Biochemist: The target is a PAS fold-4 domain-containing protein, with this sequence: MSTAVWDLRTDQVSWQPEVYRLLGRDPRLGPLSLDQLLRADRPTLRRVVTSALLRGQAESGLVPIEQPGDEPRHLQVTGVPMLDQDGQVTALRMSLRQLA

The starting nanobody, numbered sequentially along its chain, is: QVQLVESGGGLVQPGGSLRLSCAASGFTTSYNFMYWVRQAPGKGPEWLSHMLGNNGDTKYTDSVKGRFTISRDNAKNTLYLQMNSLKPDDTAVYYCVAIVFSRPLRLYWGQGTQVTVSS

The predicted pose of the binder on its target:
Amino acid sequence: MSTAVWDLRTDQVSWQPEVYRLLGRDPRLGPLSLDQLLRADRPTLRRVVTSALLRGQAESGLVPIEQPGDEPRHLQVTGVPMLDQDGQVTALRMSLRQLA
Amino acid sequence: QVQLVESGGGLVQPGGSLRLSCAASGFTTSYNFMYWVRQAPGKGPEWLSHMLGNNGDTKYTDSVKGRFTISRDNAKNTLYLQMNSLKPDDTAVYYCVAIVFSRPLRLYWGQGTQVTVSS
């Protein structure tokens, strides 16, 4: 299981190295900002992230991954918001797990 | 300074209609993600509808689909919710919410406007 974190107070983004492989992103480009992620044509990721931010609760979804081979594989994605004492989201943590 | 101000709430009979307004300042509504959310007494917040970006992609939760319509007036920087065929279950405080793609990204809520549907 691999983790990406967006800190909304500092605008810092931290991806564990495996996140780049799982999302097919060249590590030399750095992590996607939350803005870039939300605008990308990945409806399930957009839904998980948007719902987590708006509801202030953990949200999950299955993201298909293109694979050369027989069957498509899936990422289990969970977005977990971090809240301050006023209920405002201050960070989003996304956990990714490749399913067999 | 970002500000969202809702208006248009009130008391209405079942079957009636209301139009809510959300006047936005400090950011451009068409460049950002806009939402209507309601909170009934003793319940958690319920996402109702959103309008995303300049293209105006819209979606609705099933409980309001066909009865509520989200729209935007870019010249007035204002978001609207037209609510038709209102039911007692629609009684709630209605909020305008924005995800503003500033640096850092920020979530803003309006103060809310009360809608009461009762005989």
């Amino acid at each position: 299981m691999s983790t990406a974190v967006w800190d909304l107070r500092t605008d810092q983004v931290s991806w564990q190295p495996e996140v780049y492989r799982l999302l097919g992103r060249d590590p030399r480009l750095g992590p996607l900002s939350l803005d870039q992620l939300l605008r990308a044509d990945r409806p399930t990721l957009r839904r998980v992230v948007t719902s987590a931010l708006l509801r202030g609760q953990a949200e999950s979804g299955l993201v298909p991954i293109e694979q050369p081979g027989d069957e498509p594989r899936h990422l289990q994605v969970t977005g977990v918001p971090m809240l301050d004492q006023d209920g405002q989201v201050t960070a989003l943590r996304m956990s990714l797990r490749q399913l067999a | 300074q970002v500000q969202l101000v809702e208006s248009g709430g009130g008391l209405v009979q079942p079957g009636g209609s209301l139009r809510l307004s959300c006047a936005a300042s400090g950011f451009t509504t068409s460049y950002n993600f806009m939402y209507w959310v309601r909170q009934a007494p003793g319940k958690g917040p319920e996402w109702l509808s959103h309008m995303l970006g300049n293209n105006g992609d819209t979606k609705y939760t099933d409980s309001v689909k066909g009865r509520f319509t989200i729209s935007r007036d870019n010249a007035k920087n204002t978001l609207y919710l037209q609510m038709n065929s209102l039911k007692p279950d629609d009684t709630a405080v209605y909020y305008c919410v924005a995800i503003v793609f500033s640096r850092p990204l920020r979530l803003y809520w309006g103060q809310g406007t009360q809608v009461t549907v009762s005989s």

Structural biologist: Every structure and binding outcome here is a computer prediction, not a measurement.

Biochemist: What does Phe33→Val do in the nanobody's CDR1?

Structural biologist: Predicted affinity decreases. Neither the starting design nor this variant settles into a reliable position on the target, so contacts can't tell us why.

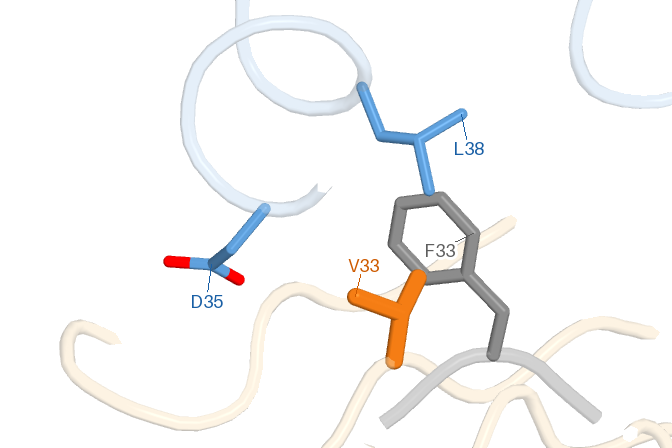
Phe33→Val near target Asp35 and Leu38, with the old side chain gray, the new one orange and target residues blue. Throughout, dashed lines are the polar contacts of just the one model drawn; a bond that most other predictions lack is treated as absent in the text.

Biochemist: And Phe33→Ile, a slightly larger branched side chain?

Structural biologist: Predicted binding is weaker than at the start, and the placement stays uncertain.

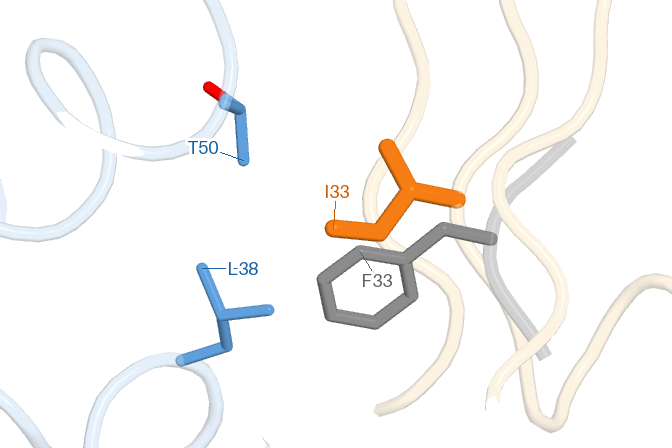
Phe33→Ile, with target Leu38 and Thr50.

Biochemist: What about reversing a charge in CDR3, with Arg106→Asp?

Structural biologist: That is a predicted loss. With no dependable complex, I can't tie it to any particular charge on the target.

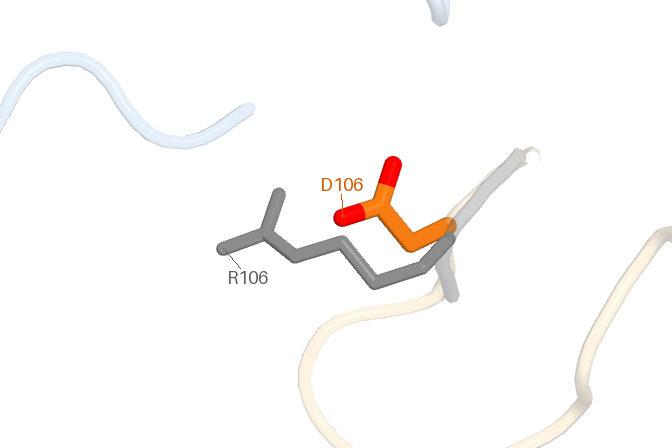
Arg106→Asp, with the old binder laid onto the new pose and no target residue close enough to draw.

Biochemist: How does the polar substitution Phe33→Gln fare?

Structural biologist: The modelled interaction gets weaker. An amide replaces the ring, and the binding arrangement remains unresolved.

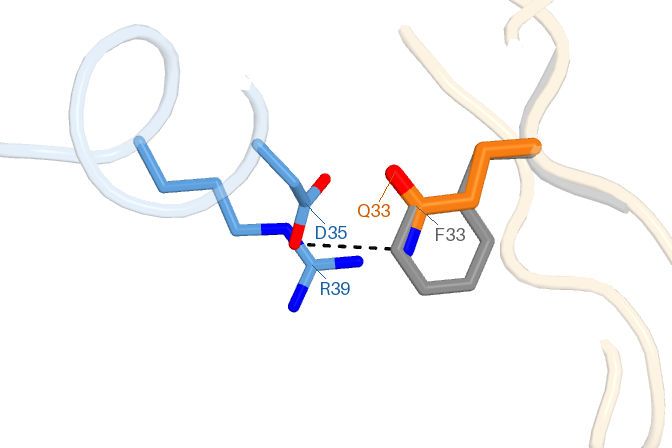
Phe33→Gln, with target Asp35 and Arg39 and the old binder laid onto the new pose.

Biochemist: And Arg103→Tyr in CDR3?

Structural biologist: Predicted affinity falls. This trades a positive charge for an aromatic ring, but there are no trustworthy contacts to compare.

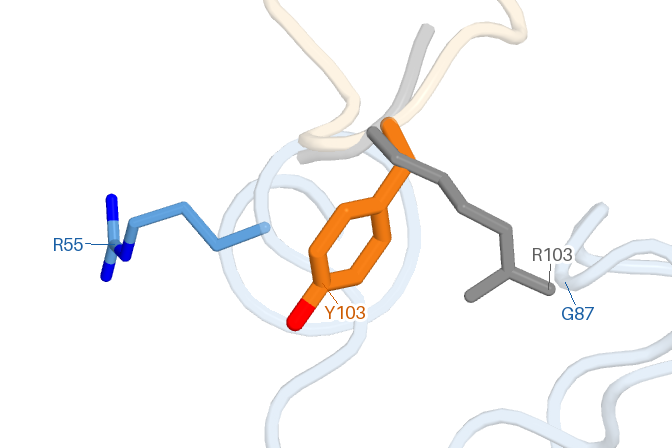
Arg103→Tyr, with target Arg55 and Gly87 and the old binder laid onto the new pose.

Biochemist: What happens with Tyr35→Thr in CDR1?

Structural biologist: Predicted binding weakens, again without a well-defined complex. The starting design remains the current lead.

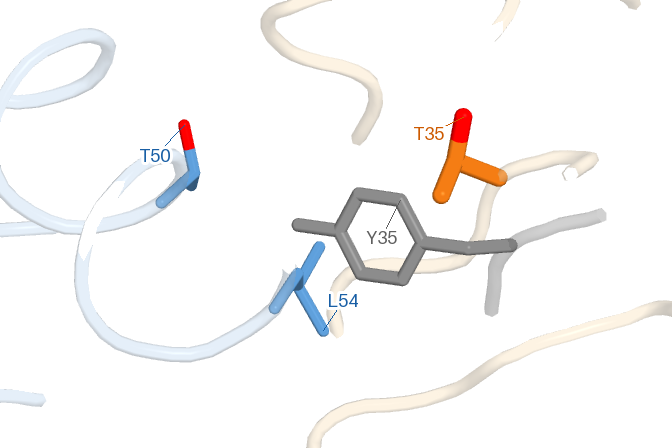
Tyr35→Thr, with target Thr50 and Leu54.

Biochemist: What about Tyr31→Asn in the same loop?

Structural biologist: Predicted affinity increases, making this the current lead. The nanobody now takes up a credible position, with the backbone of Asn31 hydrogen-bonding to target Arg39. Because that bond uses the main chain, it doesn't explain why asparagine is preferred. Perhaps the smaller side chain helps the loop settle.

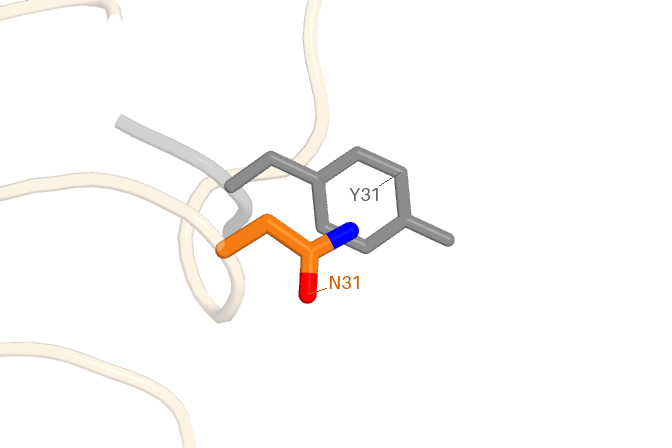
Tyr31→Asn, with no target residue close enough to draw.

Biochemist: With Asn31 in place, what does Phe33→Ile do?

Structural biologist: The modelled interaction gets weaker. In the current lead, Phe33 rests against target Leu38 and Arg46, while with isoleucine the placement becomes uncertain again. A flat ring may cover the leucine and the arginine's long side chain better than a branched group can.

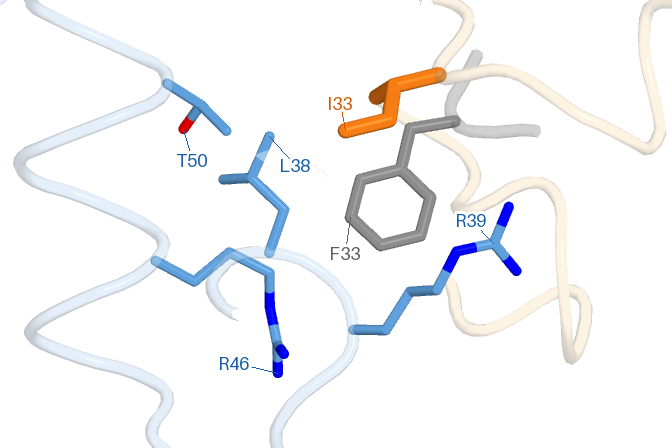
Phe33→Ile, with target Leu38, Arg39, Arg46 and Thr50.

Biochemist: And Leu107→Ile in CDR3?

Structural biologist: It gives a predicted gain and joins Asn31 in the current lead. Leu107 touches Leu53 and Leu54 on a target helix. Ile107 keeps only Leu53, but the binder's Pro104 now meets target Leu8. Moving the branch closer to the backbone may reposition CDR3 while keeping a hydrophobic side chain on a hydrophobic surface.

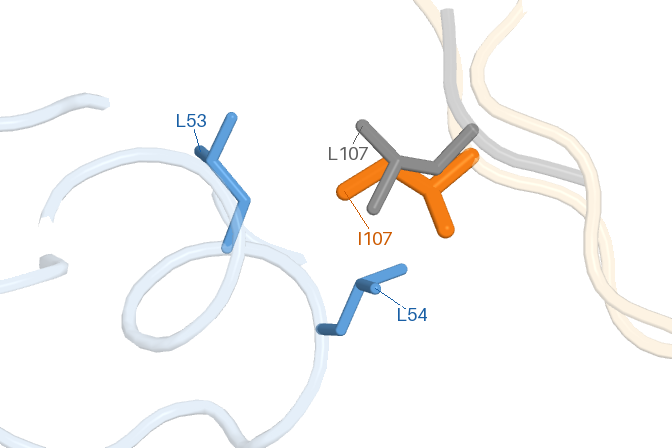
Leu107→Ile, with target Leu53 and Leu54.

Biochemist: What does the extra bulk of Leu105→Trp do in CDR3?

Structural biologist: Predicted affinity decreases sharply. Leu105 nestles against target Leu34, and with tryptophan there is no longer a reliable complex. The large, rigid ring may not fit the space that leucine occupies.

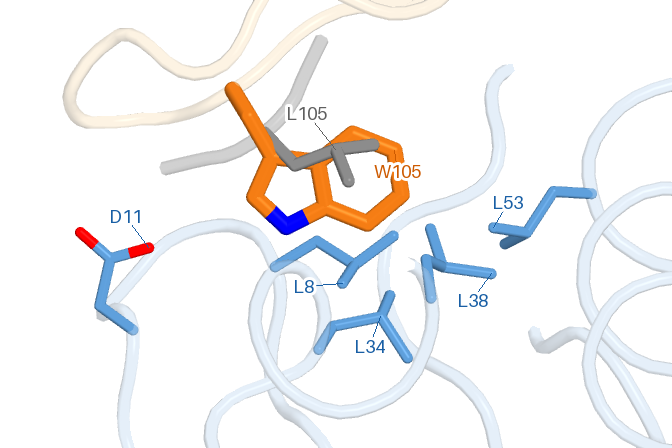
Leu105→Trp, with target Leu8, Asp11, Leu34, Leu38 and Leu53.

Biochemist: How about Phe33→Ala?

Structural biologist: Predicted binding is weaker. Alanine loses the ring's contacts with target Leu38 and Arg46 and makes no lasting ones of its own. Elsewhere, the binder's Ile99 leaves target Thr50, Pro104 leaves target Leu8, and Arg106 loses its hydrogen bond to the Leu8 backbone. That suggests the ring also helps keep CDR3 seated.

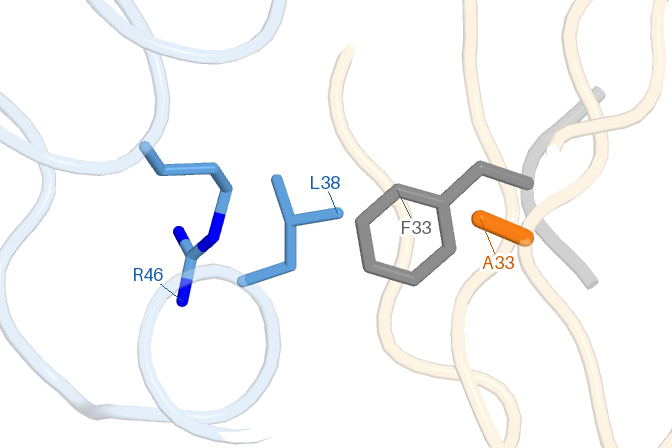
Phe33→Ala, with target Leu38 and Arg46.

Biochemist: And Leu105→Ser, which is small and polar?

Structural biologist: A large predicted loss. In place of the leucine contact with target Leu34, we get an uncertain placement for the whole nanobody. Taken with tryptophan, this suggests the site needs a hydrophobic side chain of about leucine's size.

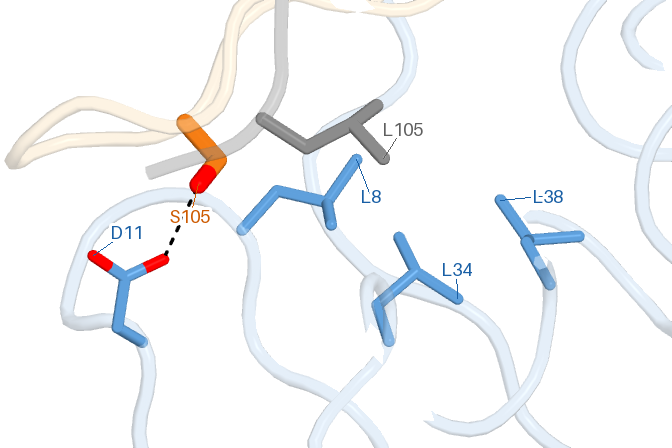
Leu105→Ser, with target Leu8, Asp11, Leu34 and Leu38.

Biochemist: What comes of Arg103→Gly?

Structural biologist: The modelled interaction gets much weaker. Arg103 forms salt bridges with target Asp11, on a strand, and Asp35, on a helix. Glycine can't make them, and the complex becomes ill-defined. Losing the charge probably matters, and the added backbone flexibility may contribute.

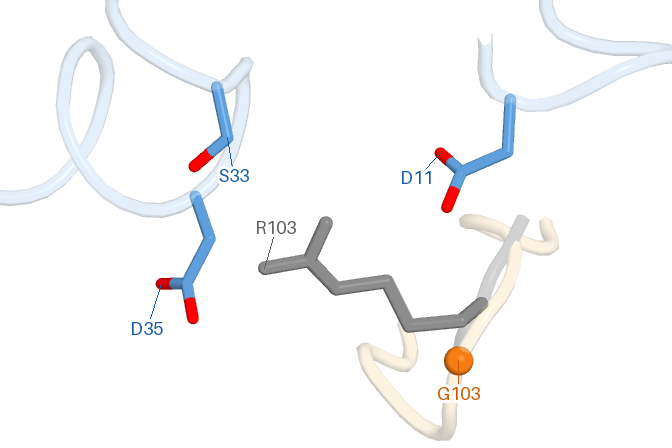
Arg103→Gly, with target Asp11, Ser33 and Asp35.

Biochemist: What about Phe33→Leu, which keeps the position hydrophobic?

Structural biologist: Predicted affinity goes down. Leu33 touches target Thr50 instead of Leu38 and Arg46. New contacts do appear: the binder's Tyr35 hydrogen-bonds to Thr50, Trp47 meets target Arg55, and Asp57 forms a salt bridge with Arg46. But Arg106 loses its bond to the target's Leu8 backbone, and the additions apparently don't make up for what is lost.

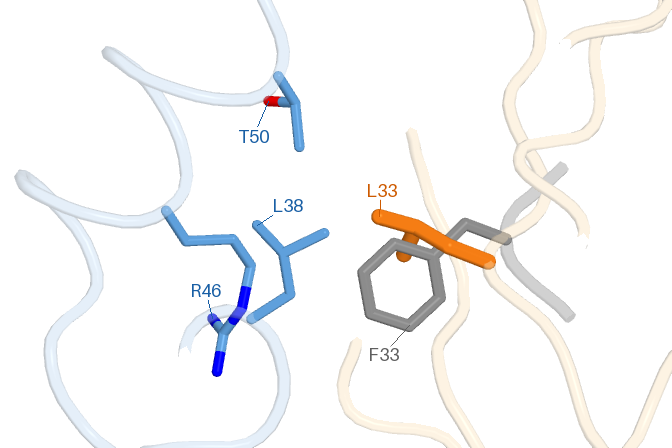
Phe33→Leu, with target Leu38, Arg46 and Thr50.

Biochemist: And Phe33→Asn?

Structural biologist: Predicted binding weakens. Asparagine only grazes target Leu38 and loses Arg46. The binder's Ile99 shifts from target Thr50 to Leu38, and the Arg106 bond to the Leu8 backbone disappears. Polar and aliphatic replacements alike fall short here, which points to the ring's size and shape.

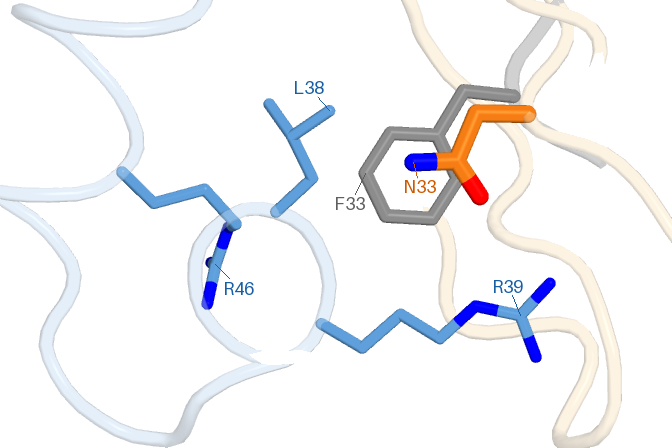
Phe33→Asn, with target Leu38, Arg39 and Arg46.

Biochemist: How does Arg103→Tyr behave in the current lead?

Structural biologist: It is a predicted loss. Tyrosine lies against target Asp11 but can't replace the salt bridges to Asp11 and Asp35. The binder's Pro104 and Arg106 also lose their hold on target Leu8. The drop is smaller than with glycine, so bulk may help somewhat, but this acidic patch seems to favor a positive charge.

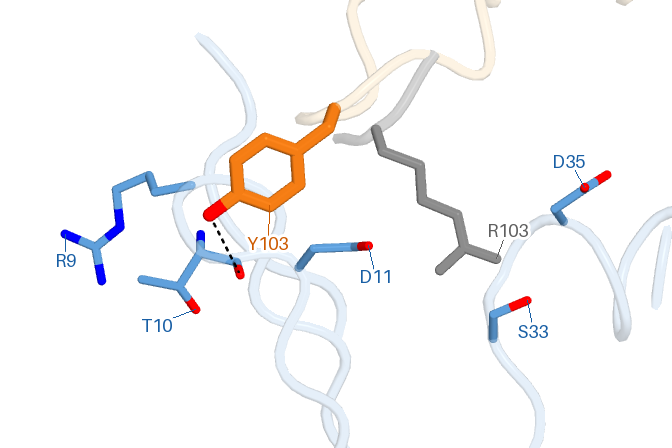
Arg103→Tyr, with target Arg9, Thr10, Asp11, Ser33 and Asp35.

Biochemist: What does Phe101→Leu do in CDR3?

Structural biologist: Predicted affinity increases greatly, and this variant becomes the current lead. Leucine keeps phenylalanine's contacts with target Asp35, Leu38 and Arg39, and its backbone adds a hydrogen bond to Arg39, while the Asn31 backbone gives up its own. The binder's Phe33 now also reaches target Thr50, Trp47 reaches Arg55, and Arg103 reaches Ser33. The smaller side chain may let the nanobody sit more snugly against this helix.

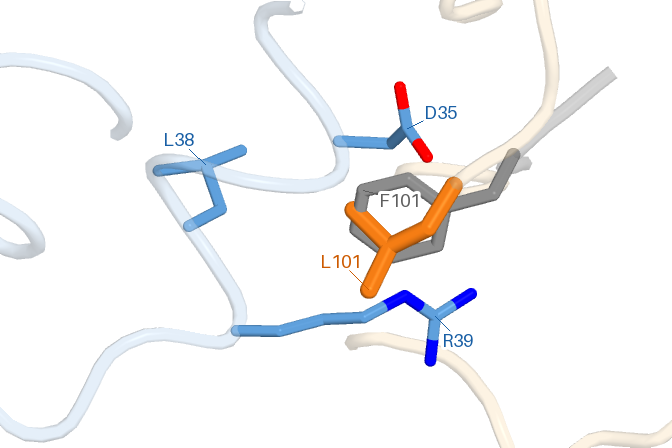
Phe101→Leu, with target Asp35, Leu38 and Arg39.

Biochemist: And Tyr35→Met?

Structural biologist: Predicted binding is far weaker. Methionine still touches target Leu54, as tyrosine does, but the binder's Trp47 loses Leu54 and Arg55, and Ile99 loses Leu54 too. The rigid ring may organize these neighbors in a way flexible methionine can't. That would also fit the earlier predicted loss with threonine.

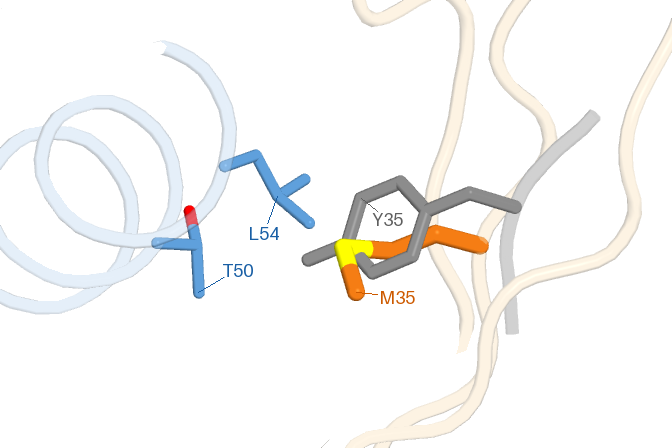
Tyr35→Met, with target Thr50 and Leu54.

Biochemist: Which design is best overall?

Structural biologist: The one carrying Tyr31→Asn, Leu107→Ile and Phe101→Leu. Its predicted binding is far stronger than the starting design's, and its interface is modelled with confidence. Its sequence is: QVQLVESGGGLVQPGGSLRLSCAASGFTTSNNFMYWVRQAPGKGPEWLSHMLGNNGDTKYTDSVKGRFTISRDNAKNTLYLQMNSLKPDDTAVYYCVAIVLSRPLRIYWGQGTQVTVSS

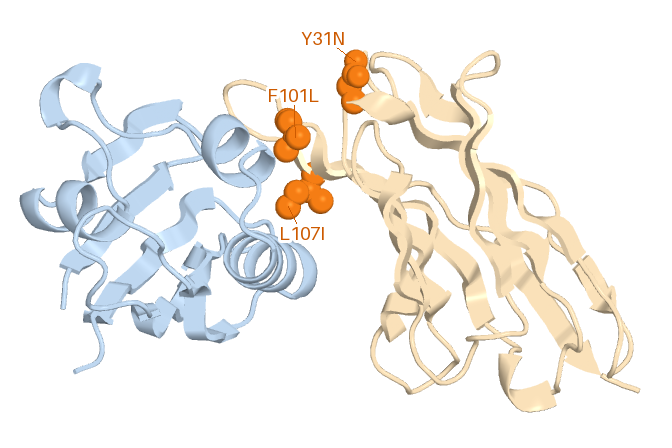
The whole final complex, with the target pale blue, the binder pale orange and side chains that differ from the start shown as orange spheres.

Biochemist: So what does this target want from a binder?

Structural biologist: The predictions favor hydrophobic coverage of its helices, with a positive charge at its acidic patch. In CDR3, that means Arg103 pairing with target Asp11 and Asp35, and medium-sized aliphatic side chains around it. Leu101 sits on target Asp35, Leu38 and Arg39, hydrogen-bonding to Arg39 through its backbone. Leu105 covers target Leu34, Ile99 covers Thr50 and Leu54, and Ile107 covers Leu53 and, in this design, Leu54. Pro104 rests on target Leu8 and Asp11, while Arg106 hydrogen-bonds to the Leu8 backbone.

Outside CDR3, the predictions favor rings: Phe33 over target Leu38, Arg46 and Thr50, and Tyr35 on Leu54. The framework's Trp47 adds contacts with target Leu54 and Arg55, though no variant tests it, or Ile99 or Pro104. At binder position 31, asparagine is preferred to tyrosine, although it makes no steady contact in the final design.

The changes to avoid are removing the rings at binder positions 33 and 35, losing the charge at 103, and making 105 either bulky or small and polar. Aspartate at 106 is also disfavored, though only in a design with no reliable placement. A larger hydrophobic side chain doesn't always help: at 101, the predictions strongly favor leucine over phenylalanine.